# A nanobody against a Parabacteroides DUF6429 protein

The surface this nanobody covers is a patch of strands and loops, with helix residues at its edge, offering aromatic rings, serines and charged side chains. It belongs to a DUF6429 domain-containing protein from an unclassified Parabacteroides.

Target sequence: MKTIDEVKRDLTLILLYLNSWEEQAHVPYRRSWKGYDFDDIDKLIEQEFISGKHTSKSISFYEEGIAKAKELAKEYGIEV

Starting nanobody: EVQLVESGGGLVQAGGSLRLSCVASGIIDDNSYLAWYRQPPGNERDWVATILSRNIYYADSVKGRFTVSRDNAKNTLYLQMNSLEPEDTATYYCWDFDDEIWGQGTLVTVSS

Backbone model:
């Protein structure tokens, strides 16, 4: 059973993905704007799902982060 | 304010090698999202390579000849260019996706 904090972090990763864009046509880097709880962002960086400097307005997805976001979206009944 | 300064360009014979440097005034680390671009004379800027942490991507035209590396202690991004061809002649720029800034560029001329 997931805690509320775990659910919030799951939803944060899903939202980052849903609002993400591809930076370049031949580079599978997806970026997304920050605008979420800093503790959740920091944890997602620690888990190596996303990357981002402290000073950046945006984050970049790792391949593992994209895969995880899709897995979580499916778990929450969100079609991606 | 973050600044990027490229260096290492020059004139080189076809088949030769050069190493370009991009020194940042800010911090470069594993989370930095950086790229090399180049602008051939009279043309638009073309993407060369991108680095984010453990992931490095290259344009097809430079794969196997160019290598990107990063030295976090020196806040420097490198581009090692081998087997240079005249078509590689361009001004080379580094780009920081996080801060959205360009360097001033360094000219590479490859003679046949």

Residues are numbered sequentially along each chain, not by an antibody scheme. All structures and outcomes here are model predictions, not laboratory measurements. Each trial makes one replacement in the parent sequence, meaning the best design so far, and is compared with it.

## CDR3 beside the target's Arg31

Q: What does F97P do in CDR3?

A: Predicted binding stays about the same, so the parent sequence stands. Phe97 rests against the target's Glu23 and hydrogen-bonds through its backbone to Arg31. Proline keeps that bond and leans on Arg31 instead, suggesting that the aromatic ring is dispensable here.

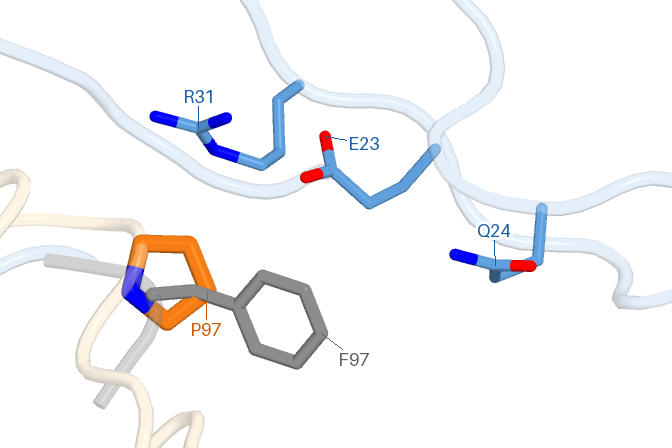
F97P near target Glu23, Gln24 and Arg31, with the old side chain gray, the new one orange and target residues blue. Dashes in these pictures mark polar contacts in a single prediction; the discussion ignores those that don't recur across predictions.

Q: How does F97L fare?

A: It too is predicted to leave binding much as it was, and is not kept. Leucine touches the target's Glu23 and Arg31 but lacks the backbone hydrogen bond. The position appears to accept several nonpolar shapes.

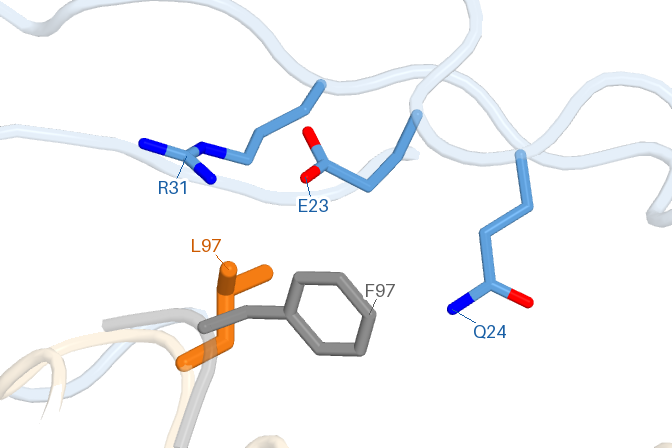
F97L with target Glu23, Gln24 and Arg31.

## CDR2 and CDR1 near the target's Ser51

Q: What follows from S53L in CDR2?

A: Little change in binding is predicted, and serine stays. Ser53 lies against the target's Tyr62, but the leucine variant cannot be placed reliably, so contacts offer no explanation.

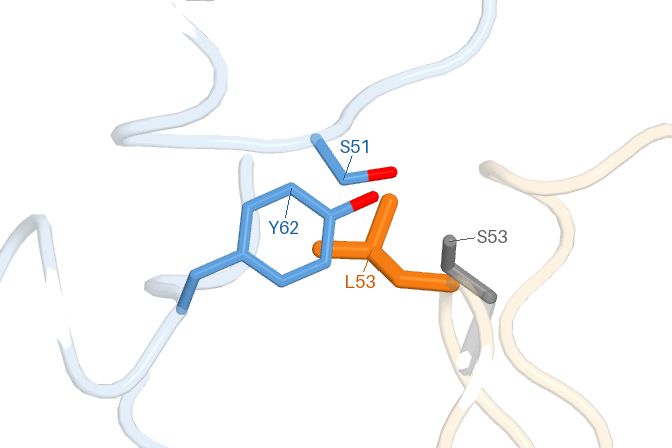
S53L overlaid on the parent sequence's pose, with target Ser51 and Tyr62.

Q: What happens with Y33N in CDR1?

A: This replacement is predicted to improve binding and enters the parent sequence. Tyr33 lies against the target's Tyr29 and Ser60, whereas asparagine hydrogen-bonds to Ser51. The binder's Leu52 now reaches Ser60, and its Phe97 trades the backbone bond to target Arg31 for packing. A small polar group probably suits these serines better than a bulky ring.

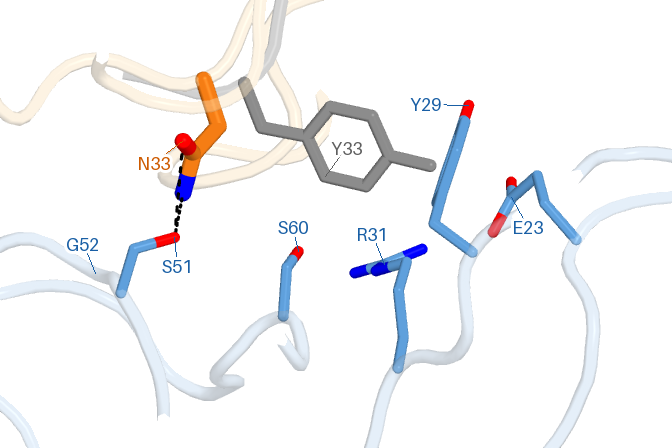
Y33N among target Tyr29, Arg31, Ser51 and Ser60.

Q: Does N33D make a difference?

A: Hardly any to predicted binding, so Asn33 remains. Aspartate exchanges the hydrogen bond to the target's Ser51 for one to Ser60 and a salt bridge with Arg31. The two similarly sized side chains seem to find comparably useful partners.

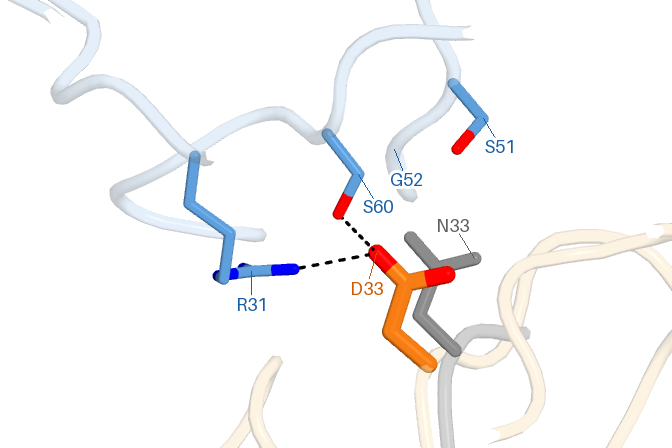
N33D with target Arg31, Ser51, Gly52 and Ser60.

## CDR3 and CDR1 around the target's Lys53 and Arg31

Q: What is the effect of D98G in CDR3?

A: Binding is predicted to improve, and Gly98 is carried forward. Asp98 touches the target's Lys53 and hydrogen-bonds to Ser56, while glycine forms backbone-to-backbone hydrogen bonds with Lys57 and Ser58. In CDR1, Asp29 gains contact with target Lys53, and Asn31 bonds to that lysine's backbone. Removing the side chain plausibly lets the main chains draw together.

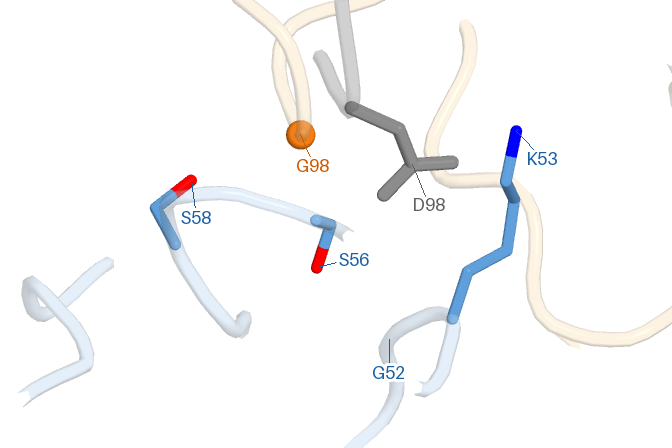
D98G with target Gly52, Lys53, Ser56 and Ser58.

Q: How does E100P, further along CDR3, compare?

A: It is predicted to impair binding and is dropped. Glu100 forms a salt bridge with the target's Arg31 and lies against Trp33; proline holds no lasting contact. The binder's Gly98 also loses its bond to target Ser58, so the ring may disturb the loop besides removing a charge.

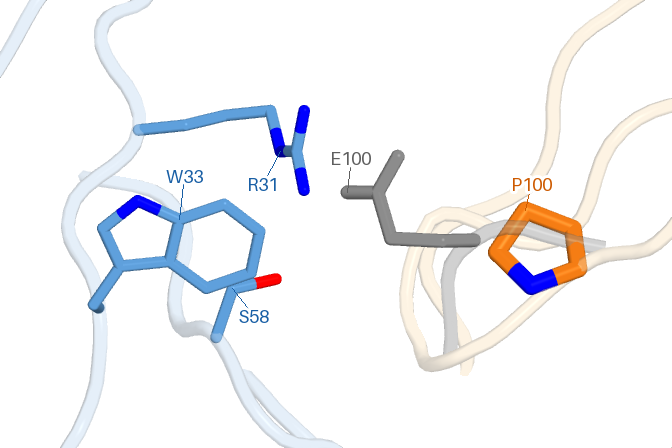
E100P with target Arg31, Trp33 and Ser58.

Q: What comes of S32T in CDR1?

A: The prediction is for essentially unchanged binding, and Ser32 stays. Serine only grazes the target's Lys53. Threonine, with its extra methyl, makes fuller contact, but the binder's Asp29 loses its own contact with that lysine, perhaps cancelling the gain.

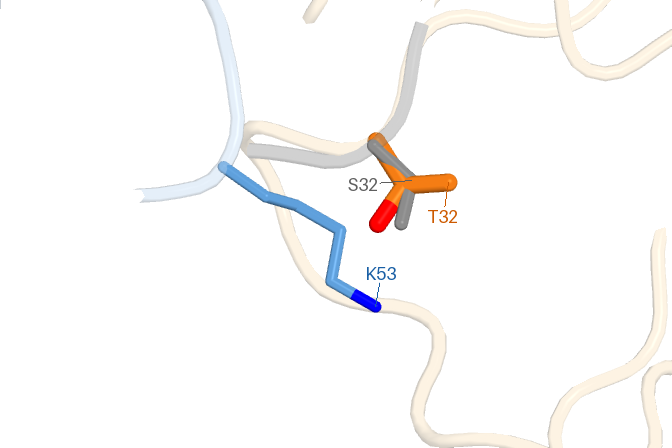
S32T beside target Lys53.

Q: And S32D at the same position?

A: Predicted binding is again level, leaving the parent sequence in place. Aspartate turns serine's glancing contact into a salt bridge with the target's Lys53. Meanwhile the binder's Asp29 leaves that lysine and Asn31 loses its backbone bond to it. The new charge pair seems to replace existing interactions rather than add to them.

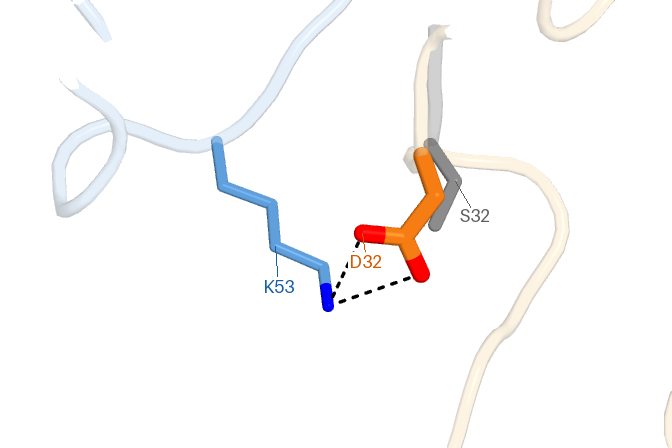
S32D beside target Lys53.

Q: What does E100V do in CDR3?

A: Valine is predicted to impair binding, so Glu100 is retained. It preserves the contact with the target's Trp33 but cannot form the salt bridge to Arg31. Proline lacks that bridge too, which points to the negative charge as glutamate's main contribution.

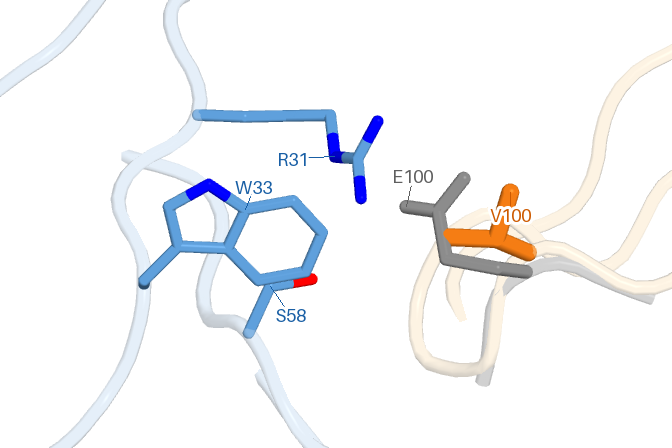
E100V with target Arg31, Trp33 and Ser58.

Q: How does N33P turn out in CDR1?

A: The model predicts impaired binding, and asparagine stays. In the current parent sequence, Asn33 hydrogen-bonds to the target's Ser51 and Ser60, whereas proline merely brushes Tyr29 and Ser60. The binder's Asn31 also loses its backbone bond to target Lys53. Unlike asparagine or aspartate, proline has no polar side chain, and it may also bend the loop unfavorably.

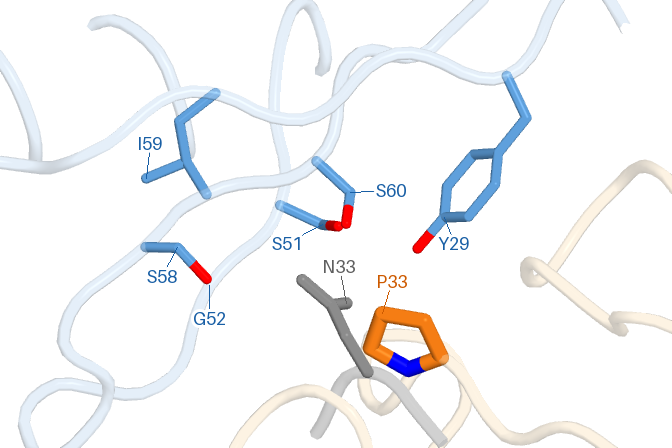
N33P among target Tyr29, Ser51, Ser58 and Ser60.

Q: What results from G98L in CDR3?

A: It is predicted to impair binding severely and is set aside. Gly98 pairs with the backbone of the target's Lys57 and Ser58, but the leucine variant has no dependable modelled position. Crowding at this close approach is a plausible cause.

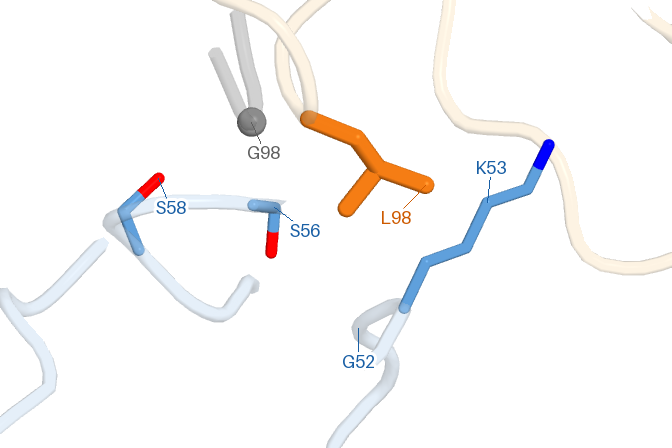
G98L with target Gly52, Lys53, Ser56 and Ser58.

Q: What about G98R?

A: Here too, predicted binding is heavily impaired, and Gly98 remains. The variant's placement is too uncertain to assign contacts. Arginine would put a positive charge near the target's Lys53 and Lys57, but since aspartate and leucine also trail glycine, lack of room is the simpler inference.

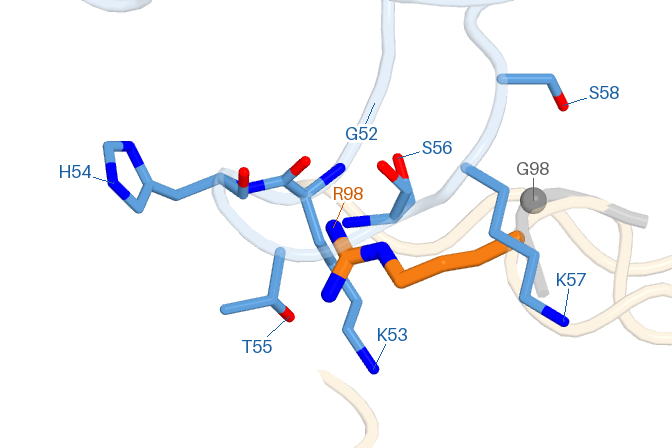
G98R overlaid on the parent sequence's pose, with target Lys53, Ser56, Lys57 and Ser58.

## CDR1 and CDR2 along the target's Ser51 to Lys53

Q: What does D29P change in CDR1?

A: Binding is predicted to hold roughly steady, and the replacement is not adopted. Both aspartate and proline rest against the target's Lys53, so this contact apparently needs no charge. New hydrogen bonds, from binder Asn31 to target Gly52 and binder Ser53 to target Ser51, bring no clear benefit.

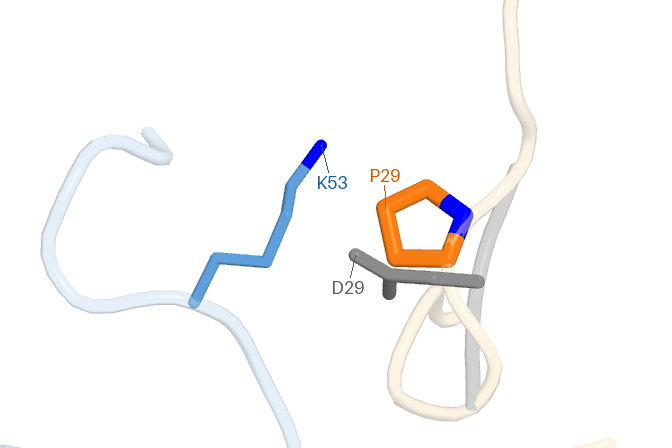
D29P beside target Lys53.

Q: How does S53G fare in CDR2?

A: Glycine is predicted to improve binding and joins the parent sequence. Ser53 by now only skims the target's Ser51 and Tyr62, while Gly53 hydrogen-bonds to Ser51 through its backbone. The binder's Asn31 gains backbone bonds to target Ser51 and Gly52, though its Asn33 lets go of Ser60. Glycine's flexibility may help both loops settle, but leucine's neutral result argues against size alone being the reason.

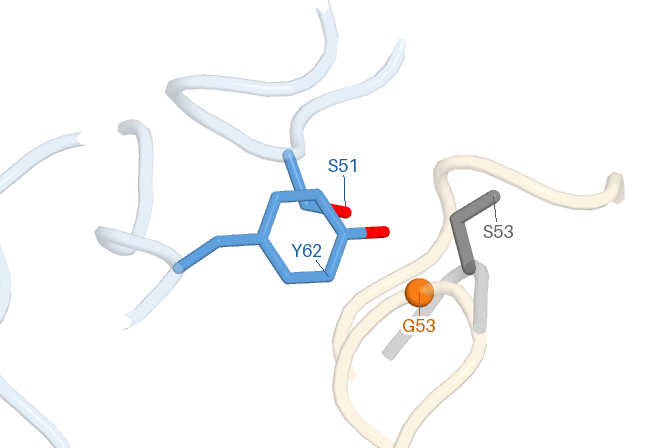
S53G with target Ser51 and Tyr62.

Q: What happens with S32G in CDR1?

A: It is predicted to impair binding sharply, so Ser32 is kept. Both residues make only faint contact with the target's Lys53, and serine also grazes Ser51. The more telling losses are nearby: backbone hydrogen bonds from binder Ile27 to target Lys53 and binder Asn31 to target Ser51. As threonine and aspartate were tolerated in the previous parent sequence, a side chain here may help hold CDR1 in shape.

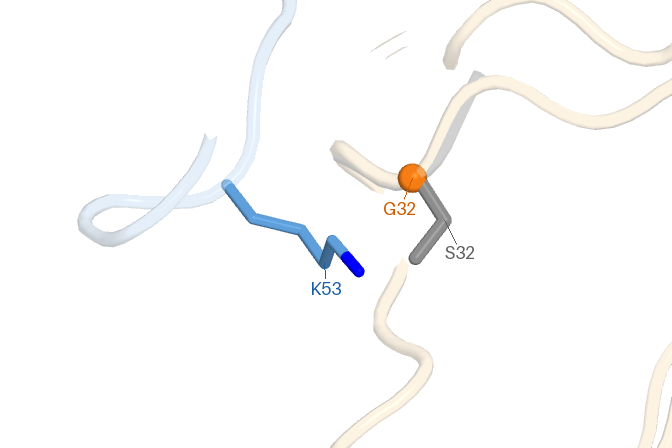
S32G beside target Lys53.

## The whole interface

The best design carries Y33N/S53G/D98G and is predicted to bind far better than the starting nanobody, with moderate confidence in the modelled interface.

Final nanobody: EVQLVESGGGLVQAGGSLRLSCVASGIIDDNSNLAWYRQPPGNERDWVATILGRNIYYADSVKGRFTVSRDNAKNTLYLQMNSLEPEDTATYYCWDFGDEIWGQGTLVTVSS

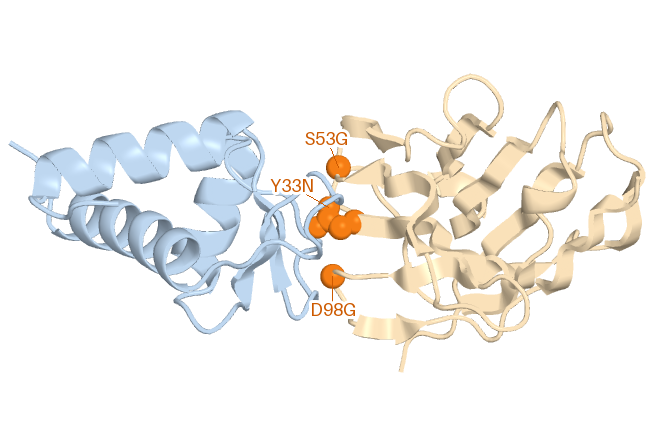
The final complex, with the target pale blue, the binder pale orange and side chains that differ from the start as orange spheres.

The predictions favor a binder that brings its backbone close to the target's Ser51 to Lys53, Lys57 and Ser58. In the binder, that means glycine at 53 and 98, with Ile27 and Asn31 adding backbone hydrogen bonds. Position 33 does best with a short polar side chain, asparagine or aspartate, and position 100 with glutamate facing the target's Arg31. Positions 29 and 97 tolerate the alternatives tried.

Other contacts are modelled but untested by replacement. The binder's Asp96 and Asp99 pair with target Lys53, and its Arg54 with target Glu48 and Glu64. The binder's Trp47, Leu52 and Tyr57 cover a target surface that includes Val27, Pro28, Tyr29 and Tyr62.

The predictions disfavor bulk at binder position 98, proline or tyrosine at 33, loss of the charge at 100, and glycine at 32, where a residue that scarcely meets the target still appears to support its loop.